Mutating a helical minibinder against an HD-GYP domain-containing protein

The target was an HD-GYP domain-containing protein from a Chloroflexota bacterium, possibly just one domain of it.

Target sequence: MRDKETEGHTQRVTEMTVRVAAAMGIHDAEMAQVRRGALLHDIGKMGVPDSILLKREPLTEDEWIIMRRHPDFAYELLAPIAHLRPALDIPYCHHENWDGSGYPRGLKGEQIPLAARIFAVVDAWDALLSERPYRAAWSEENVREYLRAQSGQRFDPNVVEVFLRMA

Starting binder: DYEELRKKFFRLARKYLEIFFEIMPDFEDDEEEIEELLEVLEKLFEKRGESAYNYLKDSARDFFRSQGYSDDEIDDLIR

In silico complex, binder last:
């Protein structure tokens, strides 16, 4: 699997996302939706063909176009279920970037739901601290530097500030 | 056989979602939510067939390991 998540990644990222969301004023029923969204964030990968999802070589541009559709596939799966629509924020938007350079819609700044902005920071933190087949884990200090450098670009600066005080 | 694969997919998807929703704090059984998600996942299986099943197997295996299931327990859940 290309960029396969490490074991426990989803569980760790979900718990930290909830902690940061609480610190930023999310509570009660809204928090339940944040937790559901984080747990289901990659469910849309079920819509990606095995020839792309399981490929051991770099993806072509055409294959990346398909892979970048997994947030749309998550939307297609979850949107018909009205009481789960708020849980869509993370699965649908977790690849959007603060500066508008992300996907699938190119949302910018506060157009991105707060839960997705939080998840993006936490997800990057966990991924970079985790050893991968092709990359050693980064030191915590290097990940902190990366988050600061990407503040205002990939990440919401306010979320980065809150996260780094809690990490 | 398509129907055999479909039964395996549905059974695994149900187990996966049941365990997913069990880790929700203070949450009651979500049988209606699970059934609704299963209907949507069935449409995905109809569209993608074996590749949807293979992804589900890999995702479930990783998730079950993260929850502390042994390889033998995971094989039983997926079988």
């Amino acid at each position: 699997m290309r960029d396969k998540e490490t074991e426990g990644h989803t569980q760790r990222v979900t718990e930290m996302t909830v902690r940061v969301a609480a610190a930023m004023g999310i509570h009660d029923a809204e928090m339940a939706q944040v937790r559901r969204g984080a747990l289901l964030h990659d469910i849309g990968k079920m819509g990606v063909p095995d020839s792309i999802l399981l490929k051991r070589e770099p993806l072509t541009e055409d294959e990346w176009i398909i892979m970048r559709r997994h947030p749309d596939f998550a939307y297609e799966l979850l949107a018909p279920i009205a009481h789960l629509r708020p849980a869509l924020d993370i699965p649908y938007c977790h690849h959007e970037n603060w500066d508008g350079s992300g996907y699938p819609r190119g949302l910018k700044g506060e157009q991105i739901p707060l839960a997705a902005r939080i998840f993006a920071v936490v997800d990057a933190w966990d991924a970079l601290l985790s050893e991968r087949p092709y990359r050693a884990a980064w030191s915590e200090e290097n990940v902190r530097e990366y988050l600061r450098a990407q503040s205002g670009q990939r990440f919401d600066p306010n979320v980065v500030e809150v996260f780094l005080r809690m990490a | 056989d398509y129907e055999e694969l479909r039964k395996k997919f549905f059974r695994l998807a149900r187990k996966y979602l049941e365990i997913f929703f069990e880790i929700m704090p203070d949450f009651e059984d979500d049988e209606e939510e699970i059934e609704e998600l299963l209907e949507v996942l069935e449409k995905l299986f109809e569209k993608r067939g074996e590749s949807a099943y293979n992804y589900l197997k890999d995702s479930a295996r990783d998730f079950f390991r993260s929850q502390g299931y042994s390889d033998d327990e995971i094989d039983d859940l997926i079988r």

All structures and binding outcomes here were computed, not measured.

The 79-residue binder lay across a largely helical surface. Phe20 in helix 1 and loop residues Met24 and Phe27 sat around the target's Arg36 and Leu39. Helix 2 ran along the target's Leu77, Ile81 and Leu84, and helix 3 reached its Lys45, Met46 and Asp50. Each mutant was built on and compared with the best design so far, called the template.

1. Y55A removed a helix 3 ring that touched the target's Met1, Lys45, Met46 and Leu53. With Y55A, the modelled complex seemed more loosely bound. No reliable pose emerged, probably because a methyl group could not cover that surface.

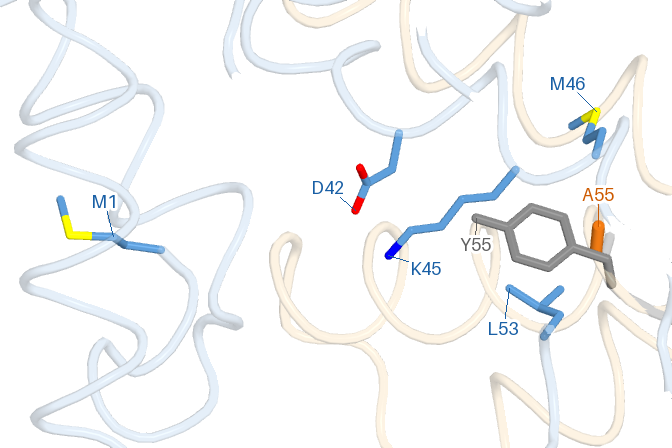
Y55A near target Lys45, Met46 and Leu53, with the old side chain gray, the new one orange and target residues blue. Only one of the repeated predictions is pictured each time, with dashes for its possible hydrogen bonds; the discussion ignores those that don't recur across predictions.

2. V40S replaced a helix 2 valine resting against the target's Leu77 and Ile81. The mutation boosted predicted affinity and entered the template. Ser40 kept only Leu77, and the pose shifted. Binder Phe9, Phe20 and Phe21 gained target Met46, Leu40 and Leu84, respectively, while the salt bridge from binder Glu33 to Arg36 was among the losses. The smaller side chain may have let these aromatic rings settle closer.

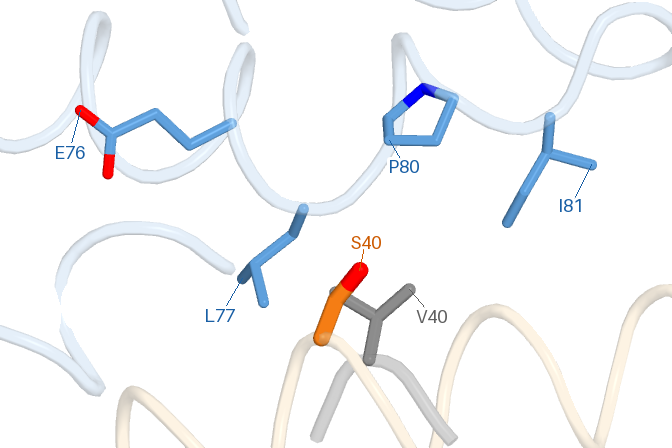
V40S beside target Glu76, Leu77, Pro80 and Ile81.

3. D58E lengthened a helix 3 acid that formed a salt bridge with the target's Lys4. Its computed effect on binding was essentially nil, and the template stood. Glu58 had no persistent partner, suggesting that the bridge contributed little.

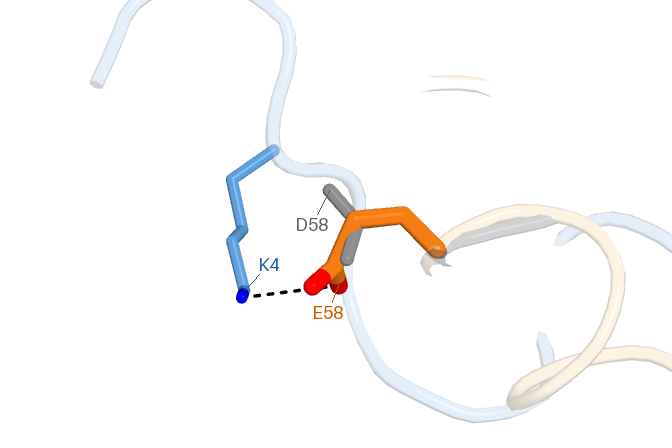
D58E near target Lys4.

4. E46D shortened a helix 2 glutamate with no lasting target contact. The modelled complex seemed just as tightly bound, and the mutation was not kept. Asp46 also lacked a partner, and presumably preserved the charge away from the interface.

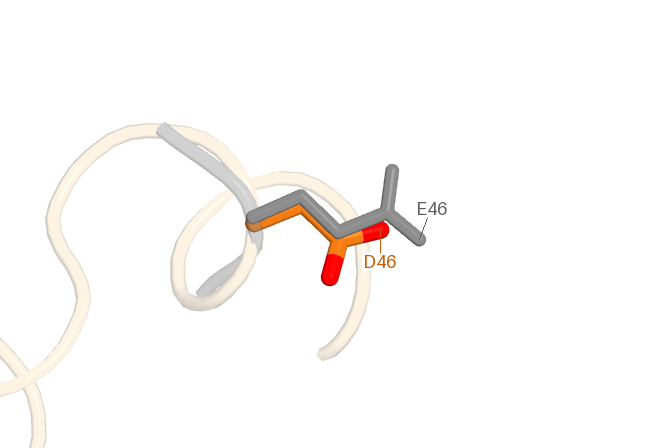
E46D, with no target residue close enough to draw.

5. Y55W replaced the tyrosine, which in this template hydrogen-bonded to the target's Asp42 backbone and lay against Lys45, Met46 and Leu53. The mutation compromised predicted affinity and was dropped. The pose became uncertain. Tryptophan is larger and lacks the hydroxyl, so aromatic character alone was apparently insufficient.

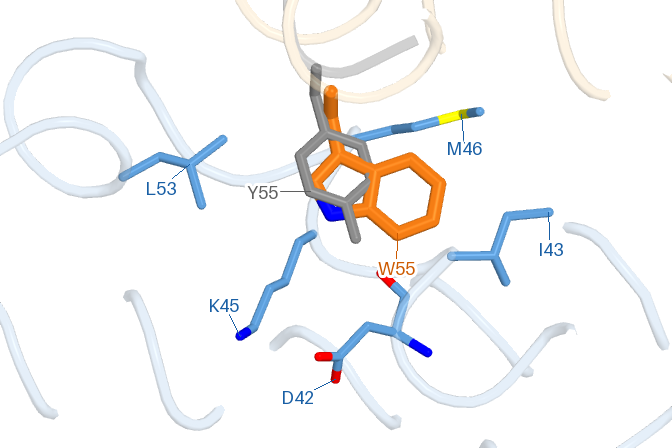
Y55W among target Asp42, Lys45, Met46 and Leu53.

6. F27W enlarged a loop ring touching the target's Arg36 and His83, while Y55M removed the tyrosine beside its Asp42 and Met46. The pair greatly reduced predicted binding and was discarded. No dependable pose was found. Losing the tyrosine's ring and hydrogen bond was a plausible cause, but the two effects could not be separated.

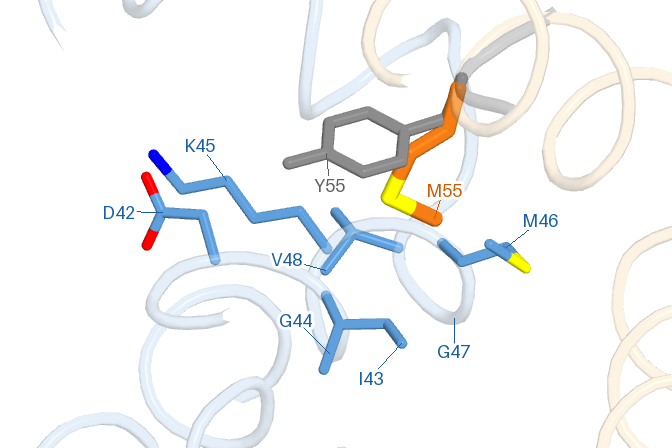
Y55M near target Asp42, Lys45 and Met46, with the mutant laid onto the earlier pose.

7. L44K put a charge on helix 2 where leucine met the target's Met46, Gly47 and Leu77. The modelled complex seemed more loosely bound, so Leu44 stayed. The binder had no clear placement, perhaps because burying an amine among nonpolar groups is costly.

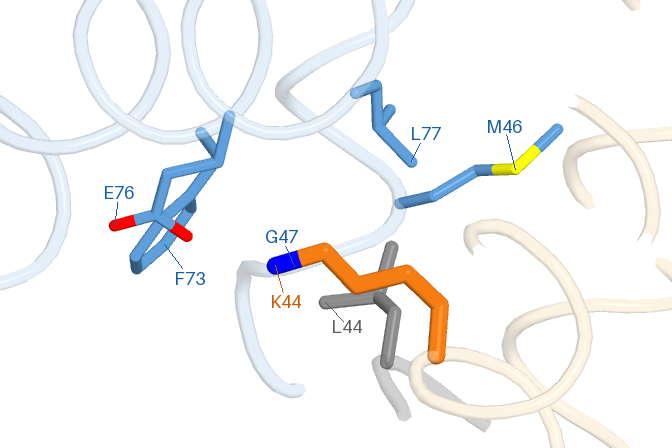
L44K among target Met46, Gly47, Phe73 and Leu77.

8. A52Y enlarged a helix 3 alanine that only grazed the target's Met46. The mutation compromised predicted affinity and was set aside. No convincing pose resulted, and there may have been too little room for a ring.

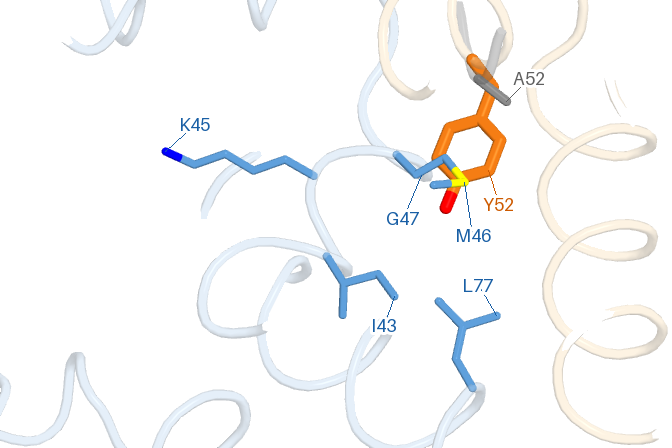
A52Y near target Ile43, Met46 and Leu77, with the mutant laid onto the earlier pose.

9. F20A removed a helix 1 ring touching the target's Arg36, Leu39 and Leu40, and N54P replaced a helix 3 asparagine hydrogen-bonded to its Asp50. Together they sharply reduced predicted binding and were dropped. The pose was unresolved. Lost packing, a lost hydrogen bond or proline's disruption of the helix could each have contributed.

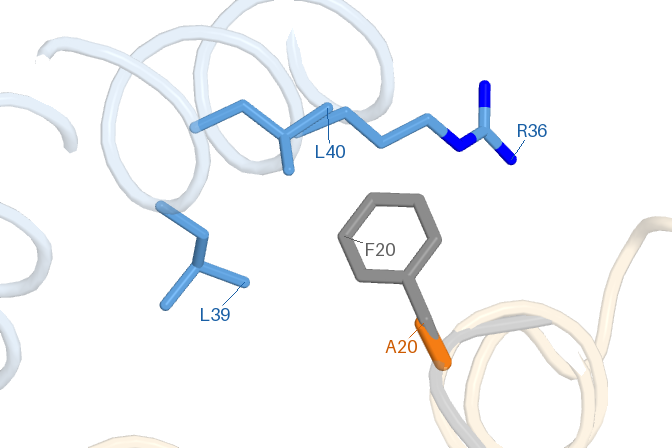
F20A near target Arg36, Leu39 and Leu40, with the mutant laid onto the earlier pose.

10. L41A trimmed a helix 2 leucine touching the target's Met46 and Leu77, and D58E again altered the partner of its Lys4. With both, the modelled complex seemed more tightly bound, and this mutant became the template. Ala41 just brushed Leu77, Glu58 had no stable contact, and binder Phe21 and Leu44 lost Leu84 and Gly47, respectively. Since D58E alone had been neutral, L41A was the likelier cause. No new contact explained the gain, though crowding may have eased.

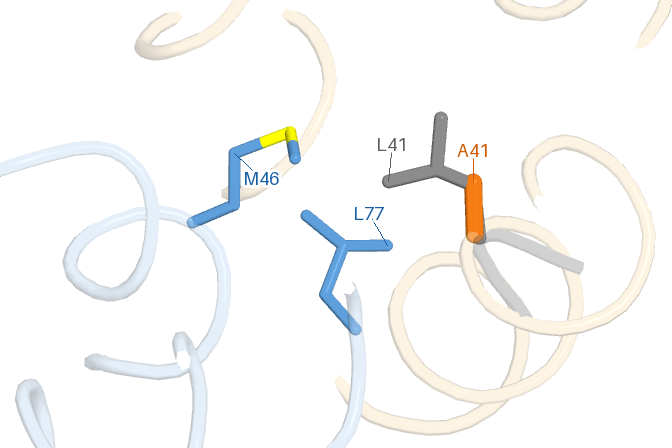
L41A beside target Met46 and Leu77.

11. L37S replaced a helix 2 leucine lying against the target's Leu78, Ile81 and Leu84. The mutation greatly boosted predicted affinity and joined the template. Ser37 hydrogen-bonded to the Leu77 backbone and touched Pro80 and Ile81. Binder Tyr16, Phe20 and Phe21 gained target Ile43, Leu84 and Ile81, respectively, although a few contacts went, including binder Glu33's hydrogen bond to His83. Serine probably supplied a polar anchor while making room for helix 1.

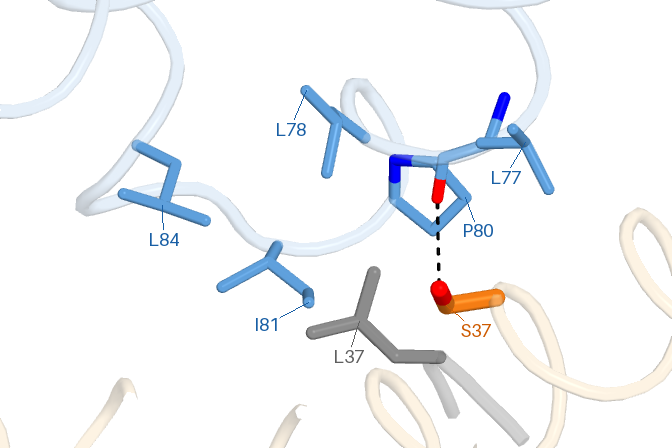
L37S near target Leu77, Pro80, Ile81 and Leu84.

12. F27T removed the loop ring, which by then rested on the target's Ile81 and His83. It reduced predicted binding substantially, so Phe27 stayed. Thr27 made no sustained contact and was presumably too short to cover this patch.

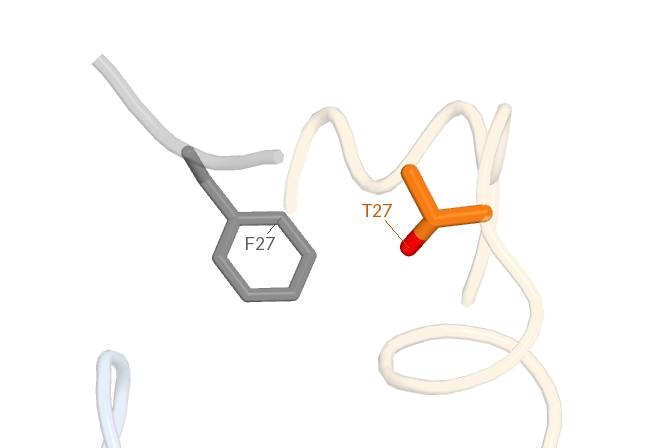
F27T, with the old binder laid onto the new pose and no target residue close enough to draw.

13. E33K reversed the charge of a helix 2 residue touching the target's Pro80 and Ile81. The modelled complex seemed far more loosely bound, and the template stood. Lys33 kept both contacts and binder Phe21 regained Leu84, so contacts did not explain the loss. A less favorable charge balance was one possibility.

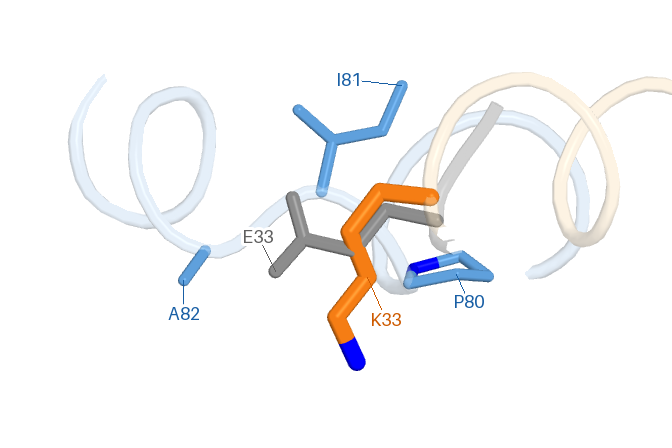
E33K beside target Pro80, Ile81 and Ala82.

14. Y55D replaced the tyrosine, still hydrogen-bonded to the target's Asp42 backbone and touching Ile43, Lys45, Met46 and Leu53. The mutation severely compromised predicted affinity and was dropped. No trustworthy pose remained. Like the other replacements, aspartate probably could not combine tyrosine's fit and hydrogen bond, and it brought negative charge near Asp42.

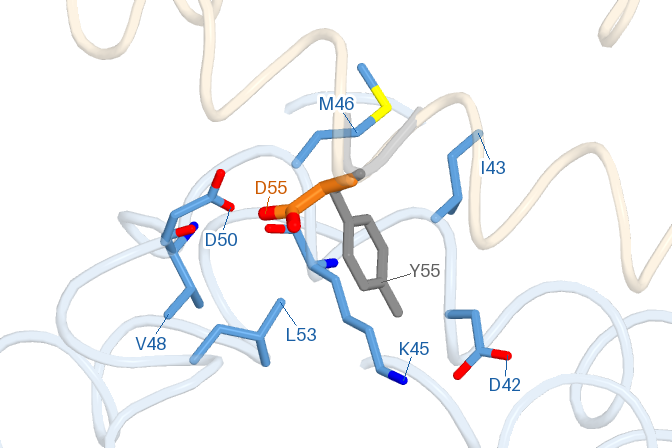
Y55D among target Asp42, Lys45, Met46 and Asp50.

15. N54G removed the helix 3 amide that hydrogen-bonded to the target's Asp50. It reduced predicted binding markedly, so Asn54 stayed. Gly54 only skimmed target Arg2, while binder Phe21 gained Leu84 and Glu33 bonded to the Ala82 backbone. These apparently could not offset the lost bond or glycine's tendency to loosen helices.

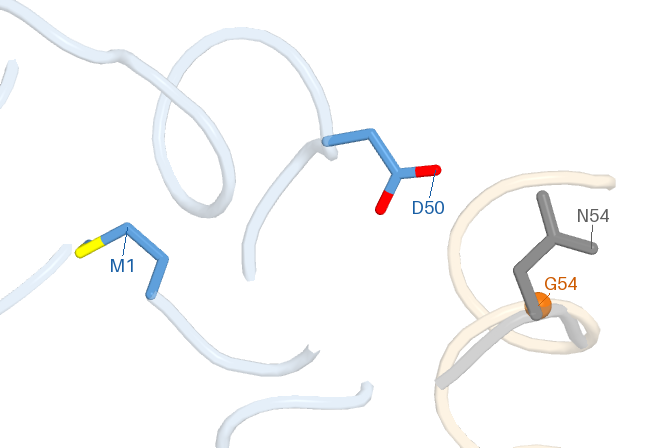
N54G near target Met1 and Asp50.

16. A41Y put a ring on helix 2 where alanine lightly touched the target's Leu77. The modelled complex seemed much more loosely bound, and Ala41 was retained. Tyr41 reached Met46 and Leu77 and binder Phe21 gained Leu84, but binder Tyr16, Phe27 and Ser51 lost target Leu40, Ile81 and Pro49, respectively. As with leucine, bulk here may have propped the surfaces apart.

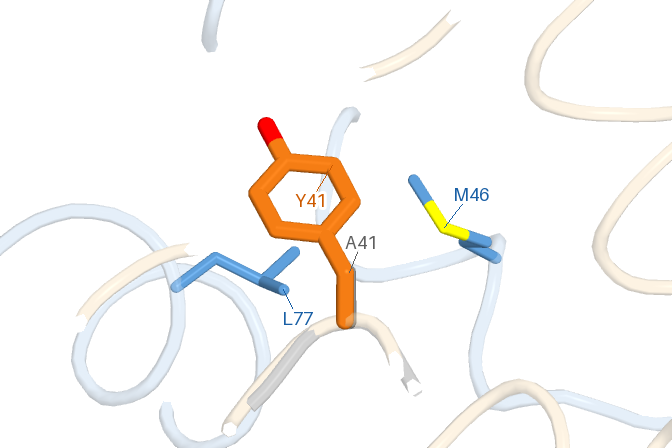
A41Y beside target Met46 and Leu77.

17. M24W enlarged a loop methionine touching the target's Arg36, His83 and Leu84, and L56I reshaped a helix 3 leucine against its Met46. The pair strongly compromised predicted affinity and was not kept. Ile56 still met Met46, whereas Trp24 kept Arg36 but exchanged His83 and Leu84 for Leu39. Binder Tyr16 and Phe27 lost Leu40 and Ile81, respectively, while Phe21 and Glu33 each gained a contact. The rigid ring may have fitted poorly, but neither mutation was tested alone.

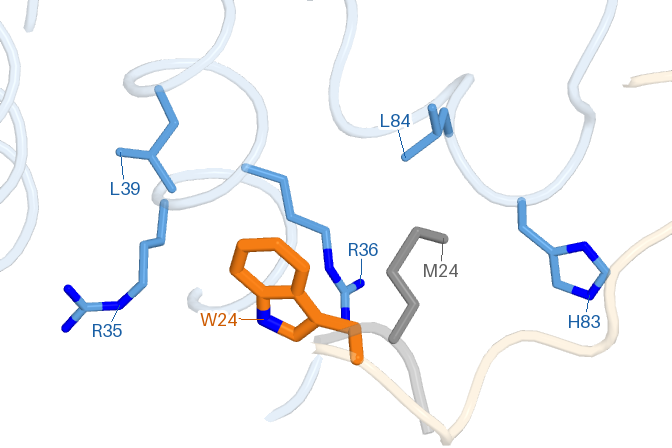
M24W near target Arg36, Leu39, His83 and Leu84.

The best design was mutant 11, carrying L37S, V40S, L41A and D58E. It was predicted to bind far better than the start, with a confidently modelled interface.

Final binder: DYEELRKKFFRLARKYLEIFFEIMPDFEDDEEEIEESLESAEKLFEKRGESAYNYLKESARDFFRSQGYSDDEIDDLIR

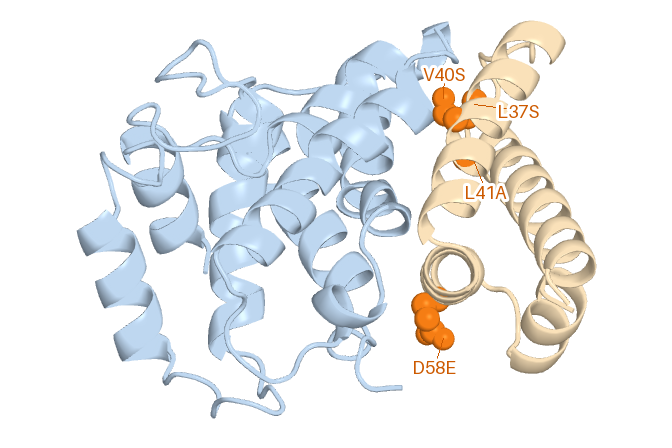
The final complex, with the target pale blue, the binder pale orange and side chains that differ from the start as orange spheres.

The predictions favored small residues where helix 2 crossed the target's Leu77: alanine at binder position 41, and serines at 37 and 40, which in the final model hydrogen-bonded to the Leu77 and Glu76 backbones. Around them, they favored nonpolar Leu44 against target Phe73 and Leu77, and aromatic Phe27 against Ile81 and His83. Binder Phe20 and Met24 covered target Arg36 and Leu84, though each was changed only in a double mutant. On helix 3, they favored Tyr55 for its packing and its bond to the Asp42 backbone, and Asn54 as a donor to Asp50. They disfavored replacing Tyr55, bulk at binder positions 41 and 52, lysine at 33 or 44, threonine at 27 and glycine at 54, while acid length at 46 and 58 mattered little.